# Designing a minibinder against a DHHA1 domain-containing protein

A tryptophan sits on a loop beside a largely nonpolar helical surface in this target, a DHHA1 domain-containing protein from Bacillales. The starting design is a helical minibinder of 71 residues. All structures and binding outcomes here are computational estimates, and none has been measured.

Target sequence: TLGNVLVVYGEGWNTGILGIVASKLVGTYSRPAIVLGIDPVTGIAKGSGRSVDAFHLYQALDKHRDLMTAFGGHPMAAGLTLPAENLTELEAKLQEEASFLSKEDFRPALKREEKINIAD

Starting binder sequence: SEEEEEQFRELAEFARPILRSALNLIRNGKASDEERREFREIEEMLEKATNADEAATVIALIIGLIAKVSQ

Folding the sequences together gives this model.
Amino acid sequence: TLGNVLVVYGEGWNTGILGIVASKLVGTYSRPAIVLGIDPVTGIAKGSGRSVDAFHLYQALDKHRDLMTAFGGHPMAAGLTLPAENLTELEAKLQEEASFLSKEDFRPALKREEKINIAD
Amino acid sequence: SEEEEEQFRELAEFARPILRSALNLIRNGKASDEERREFREIEEMLEKATNADEAATVIALIIGLIAKVSQ
């Protein structure tokens, strides 16, 4: 049911707590997690990502920097800004980057993966 | 502390629209009886939550439930 990477977003979410939510998702589901709020006026998504030891989040995002307006952080934690229209493609690319996770002894429960999209 | 209470309030307010989204999926989808029970348990957990960790746990559980119902 859950993908190899959790990408969760919604309109109007407070950006100040997205890192806390992302960290809790990593702890609960043993998967990298990116949580974003979309500004419905501008169409800009801004959010936070957190990861697991097996997945270098900064490197994965860096490969796809062309999808983002701004991006920064370190291997396990990142901040990112991108047009909301690019979210689907970014998620697809990150799922490709994380495809190896289902083949590791580290069992993050990746077998029935689907993305989560929480929109009002 | 004041920081922890502010985080709790923000996380609790963050949880409400996500919980509403889960409810909408349950009403409009083919949620199982177990998934409906799980929703009610999570809803009760949110009502009882008193700190940021508990609120964040509720948020994570809501997200997992949405993923189950959306299949």

The tryptophan is the target's W13. Helix 1 of the binder lies against it and against target residues I17, L18, I20 and V21. Binder helix 3 covers the target's V21, K24, L25 and Y29 and reaches its V8 and L2. Each design is compared with the template, the best design up to that point.

## 1. Position 56

What does A56Y, in binder helix 3, do to predicted binding?

It leaves it essentially unchanged. Alanine touches only the target's K24, while tyrosine also reaches I17, I20 and V21. The binder shifts, however, gaining contacts elsewhere as its Q7 and E10 lose theirs with the target's I20 and I17. Gains and losses may cancel, and the template keeps alanine.

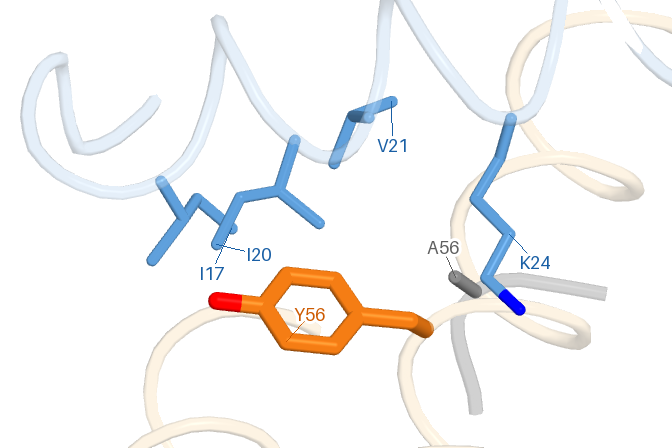
A56Y with target residues I17, I20, V21 and K24; in close-ups the old side chain is gray, the new one orange and the target's residues blue. The close-ups each come from a single predicted structure, whose polar contacts are dashed; the discussion ignores those that don't recur across predictions.

## 2. Position 17

How does the binder fare with P17S in helix 1?

Predicted binding is improved, and this design becomes the template. Neither proline nor serine keeps a steady contact with the target here, so direct contacts do not explain the gain. Proline lacks the amide hydrogen needed for helical hydrogen bonding, and replacing it may let helix 1 sit more regularly.

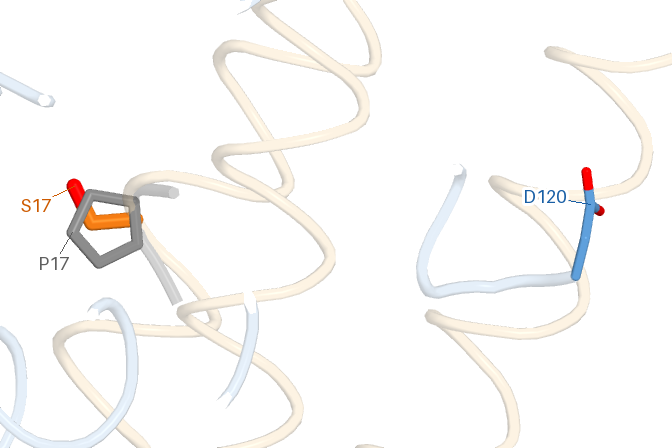
P17S, shown with target residue D120.

## 3. Positions 10 and 60

What follows from E10T+A60L, in helices 1 and 3?

The design is far less likely to bind, by the model, and is dropped. No reliable bound arrangement emerges. In the template, E10 hydrogen-bonds to the target's N14 and touches I17, while A60 rests against the target's T28 and makes a backbone hydrogen bond to Y29. Threonine may be too short or leucine too bulky, but the pair cannot tell us which.

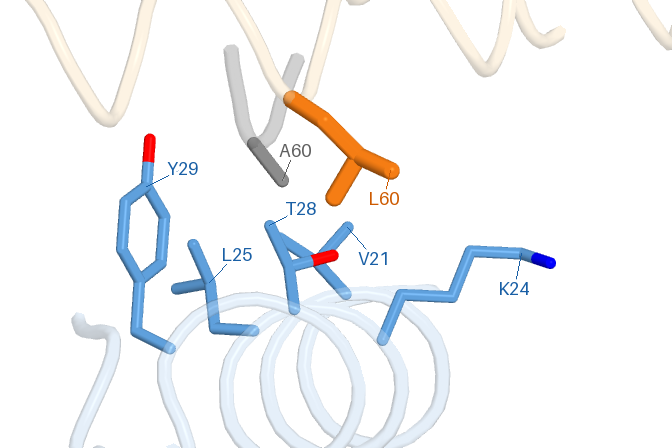
A60L, shown with target residues V21, K24, L25, T28 and Y29.

## 4. Position 64

How does G64V, in helix 3, change predicted affinity?

Predicted affinity is lower, so glycine stays. Glycine makes a backbone hydrogen bond to the target's Y29, whereas valine makes side-chain contact with Y29 and L2. The binder moves, losing the hydrogen bonds from both positions 60 and 64 to Y29, and from its E10 to the target's N14. A branched side chain probably prevents the close approach that glycine allows.

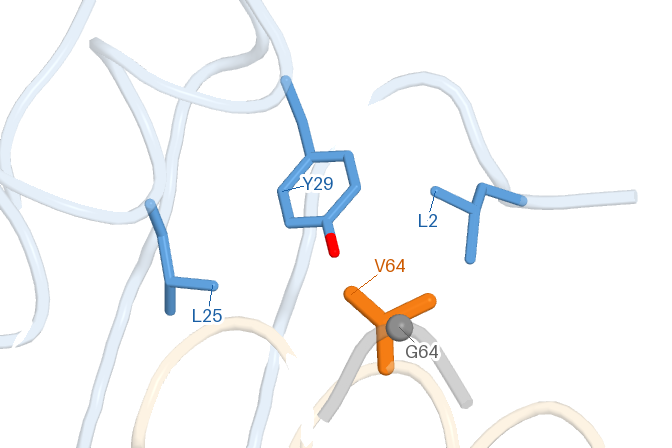
G64V, shown with target residues L2, L25 and Y29.

## 5. Position 60

What is the effect of A60K in helix 3?

Predicted binding is much weaker, and the mutation is discarded. The model cannot place this binder with confidence. Alanine fits close against the target's T28 and Y29, where a long lysine probably lacks room. Its positive charge may also be unwelcome near the target's K24.

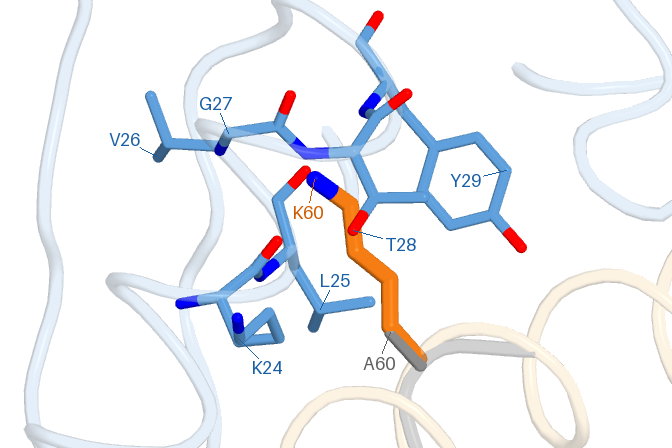
A60K laid onto the earlier design's pose, with target residues K24, L25, V26, G27, T28 and Y29.

## 6. Positions 11 and 14

What happens when helix 1 carries L11P+F14Q?

The pair is expected to reduce affinity sharply and is not kept. No dependable complex is predicted. The template's L11 covers the target's I17 and I20, and its F14 covers the target's W13, I17, L18 and V21. Proline can distort a helix, and glutamine puts a polar amide against nonpolar groups. Either could account for the loss.

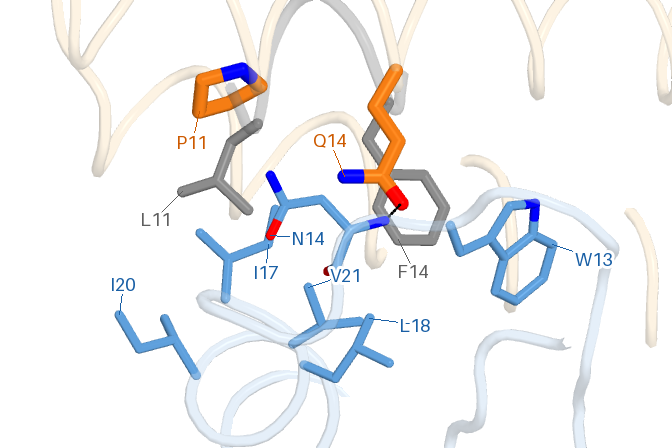
F14Q and L11P, shown with target residues W13, N14, I17, L18, I20 and V21.

## 7. Position 38

How does predicted binding respond to E38R in helix 2?

It stays about the same, as does the template. Glutamate has no steady partner on the target, and arginine only grazes the target's I116. Reversing a charge this far from the main interface appears to matter little.

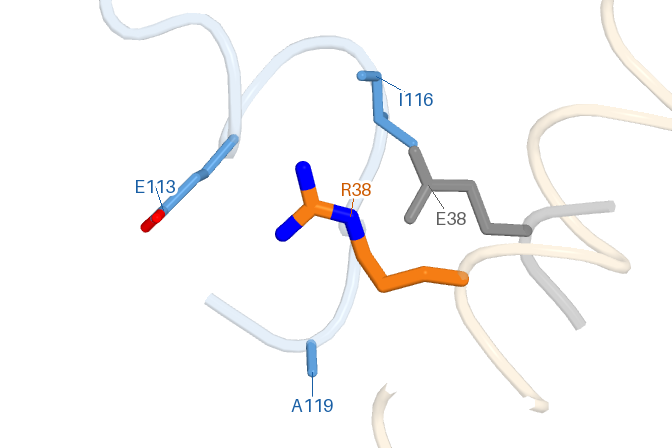
E38R, shown with target residues E113, I116 and A119.

## 8. Position 59

What does I59M do in helix 3?

Predicted binding is greatly reduced, and isoleucine is retained. Both side chains touch the target's V21, and the only contact lost is between the binder's A60 and the target's T28. That hardly explains so large a drop. Possibly the compact, branched isoleucine fills this spot or supports the binder's fold better than flexible methionine.

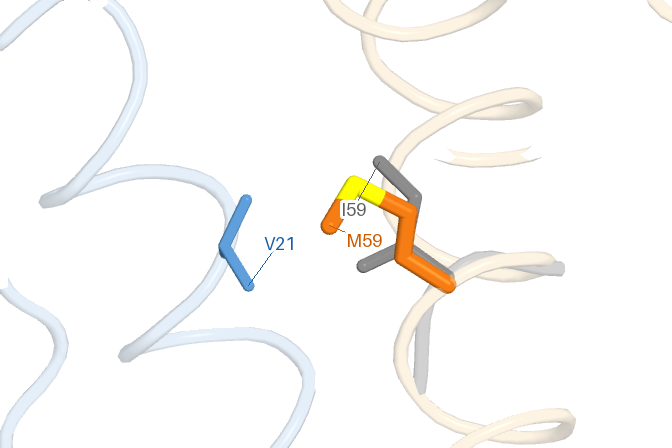
I59M, shown with target residue V21.

## 9. Positions 56 and 59

How does A56V+I59M, both in helix 3, compare with the template?

Predicted affinity is far lower, and neither mutation is carried forward. The template's A56 and I59 touch the target's K24 and V21 respectively, but this design has no trustworthy placement. Since I59M alone causes a large predicted loss, it is the likely culprit. Valine does not rescue it, and its own effect remains unknown.

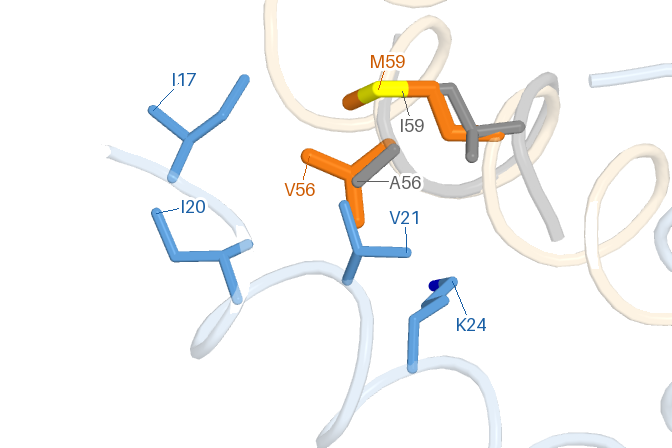
A56V and I59M, shown with target residues I17, I20, V21 and K24.

## 10. Positions 10 and 63

What is the result of E10A+I63T, in helices 1 and 3?

By the model, this design is less likely to bind, so the template stands. Alanine still touches the target's N14 and I17 but cannot make glutamate's hydrogen bond to N14. Threonine, smaller and more polar than isoleucine, keeps the target's L25 but loses V8. Either loss could matter, and new contacts elsewhere apparently fail to compensate.

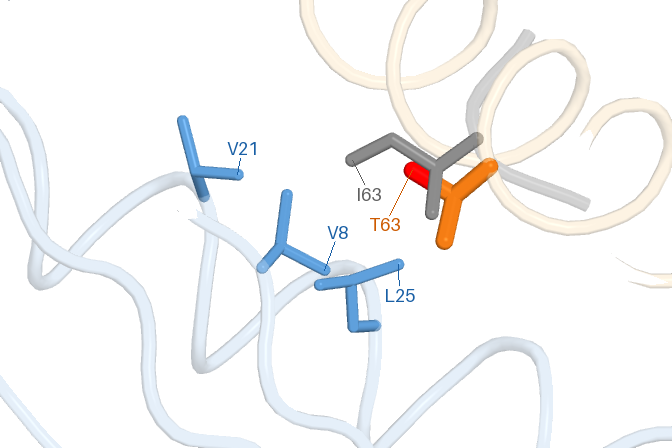
I63T, shown with target residues V8, V21 and L25.

## 11. Positions 18 and 56

What comes of I18L+A56L, in helices 1 and 3?

Predicted binding is stronger, making this the new template. The binder's L18 touches the target's W13, as isoleucine did, while L56 extends alanine's contact with the target's K24 to I20 and V21. The binder settles differently: its S17 hydrogen-bonds to W13, and its F14 and A67 reach the target's V35 and L2.

The gain comes even though the target's K24 loses a salt bridge from binder D53 and a hydrogen bond from T57. Better nonpolar coverage may outweigh those bonds, but neither mutation is tested alone, and A56Y shows that more contact at 56 need not help.

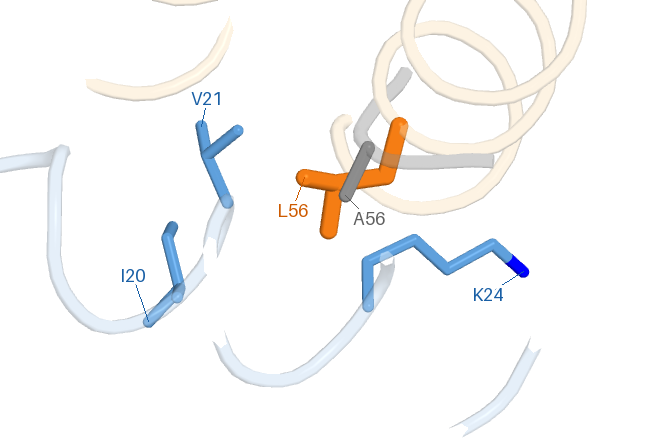
A56L, shown with target residues I20, V21 and K24.

## 12. Position 7

What does Q7A, early in helix 1, mean for affinity?

It is expected to reduce affinity, and glutamine stays. Glutamine lies against the target's I20, whereas alanine makes no lasting contact. Although glutamine has a polar tip, its methylene groups can cover a nonpolar neighbor, which probably makes its length useful here.

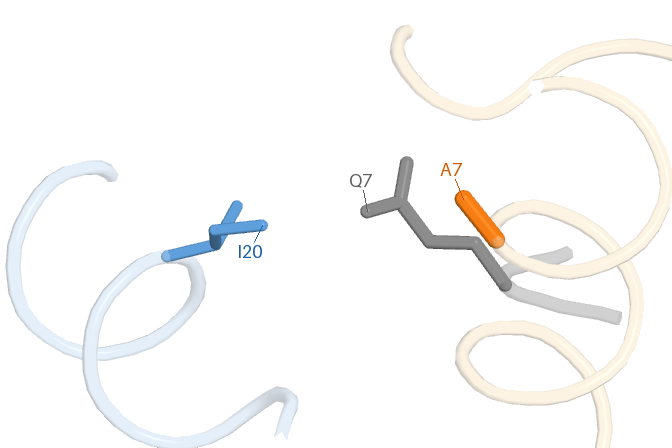
Q7A, shown with target residue I20.

## 13. Position 18

What happens with L18Q in binder helix 1?

Predicted affinity falls steeply, so leucine is kept. Leucine rests against the target's W13, which glutamine only brushes. As the binder moves, its S17 loses the hydrogen bond to W13 and its F14 loses contact with the target's L18. The tryptophan ring seems to favor a nonpolar partner such as leucine or the original isoleucine.

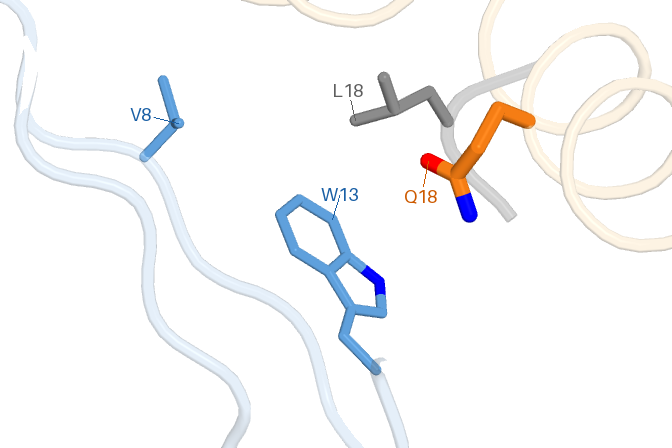
L18Q, shown with target residues V8 and W13.

## 14. Positions 10 and 60

How does E10D+A60L fare on the current template?

Predicted binding is far weaker, and the pair is set aside. The shorter aspartate keeps the target's I17 but loses N14. Leucine touches the target's K24 and L25, giving up alanine's contact with T28. The binder is displaced, and the backbone hydrogen bonds from positions 60 and 64 to the target's Y29 both disappear.

This pair does not isolate A60L. Still, every design with a larger residue at 60, including A60K alone, suffers a large predicted loss, which suggests a tight space.

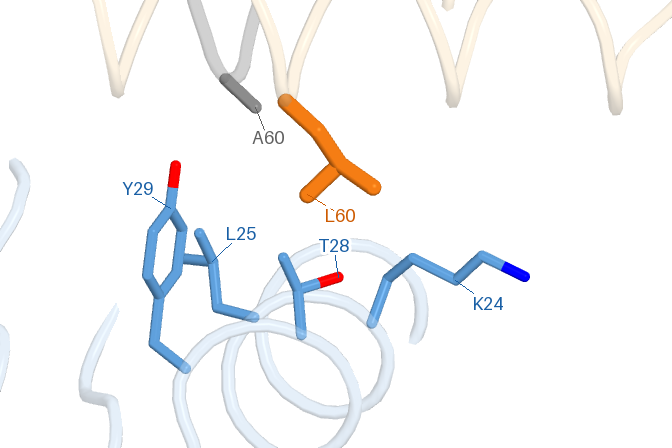
A60L, shown with target residues K24, L25, T28 and Y29.

## 15. Position 11

What is the effect of L11W in helix 1?

The model makes this design much less likely to bind, and leucine remains. Leucine spans the target's I17 and I20, but tryptophan touches only I17. The binder repositions, making some new contacts while its F14 comes away from the target's L18 and V21. The large ring probably pries helix 1 out of place.

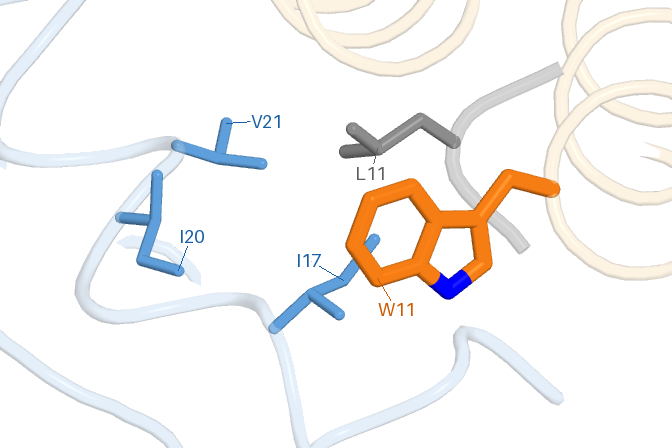
L11W, shown with target residues I17, I20 and V21.

## 16. Position 14

How does F14M, in helix 1, affect predicted affinity?

Predicted affinity is higher, and the mutation joins the template. Methionine keeps phenylalanine's contacts with the target's W13, I17 and V21 while losing the target's L18 and V35. The contacts alone do not explain the gain. A flexible nonpolar chain may fit this hollow more comfortably than a rigid ring.

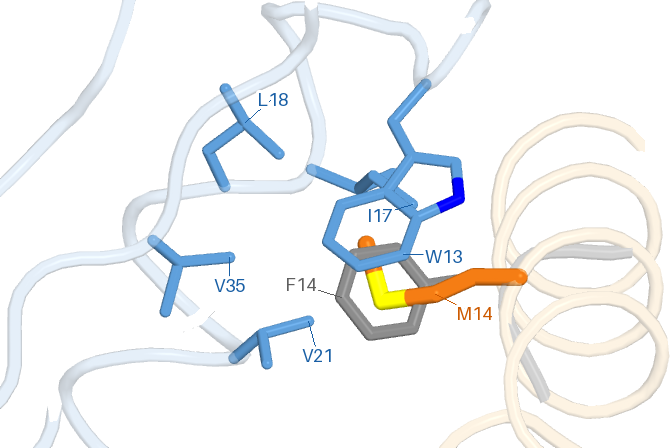
F14M with the old binder laid onto the new pose, and target residues W13, I17, L18, V21 and V35.

## 17. Position 41

What does E41W do in helix 2?

Predicted binding is about the same, and the template keeps glutamate. Neither side chain steadily touches the target. The hydrogen bond from binder S17 to target W13 disappears, which suggests that this bond is not essential.

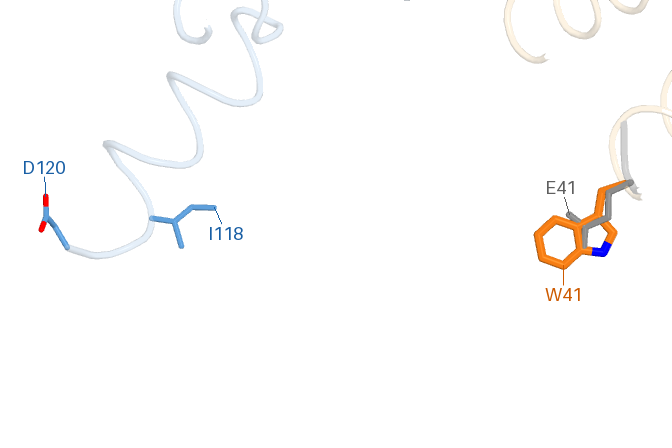
E41W, shown with target residues I118 and D120.

## What this target wants from a binder

The best design overall is design 16, carrying F14M+P17S+I18L+A56L. Its predicted binding is far stronger than the starting design's, and its interface is modelled with confidence.

Final binder sequence: SEEEEEQFRELAEMARSLLRSALNLIRNGKASDEERREFREIEEMLEKATNADEALTVIALIIGLIAKVSQ

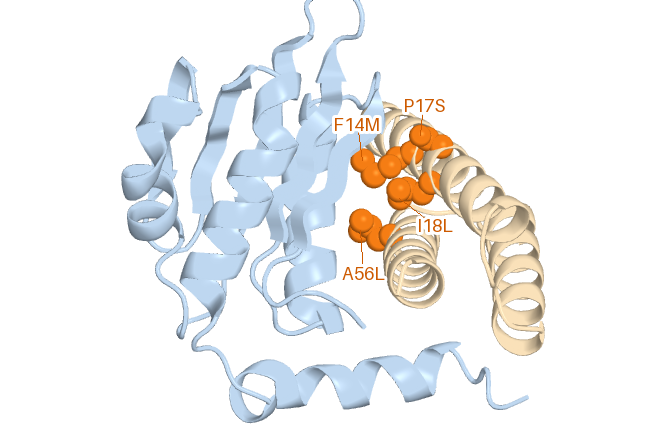
The final complex, with the target pale blue, the binder pale orange and side chains that differ from the start as orange spheres.

On binder helix 1, the predictions favor medium-sized nonpolar side chains: leucine at 11 against the target's I17 and I20, methionine at 14 among W13, I17 and V21, and leucine at 18 against W13. They also favor glutamine over alanine at 7, and serine over proline at 17. Glutamate at 10 is worth retaining, though it is never changed alone.

On helix 3, they favor isoleucine at 59 against the target's V21, and small residues at 60 and 64, where alanine and glycine let the backbone hydrogen-bond to the target's Y29. Leucine at 56 and isoleucine at 63 cover nearby nonpolar surface, although their support comes from paired mutations.

The predictions argue against bulk at binder positions 11, 60 and 64, a polar residue at 18, and methionine at 59. The mutations tried in helix 2 make little difference. Overall, the model favors a close nonpolar fit, even at the cost of polar bonds to the target's K24.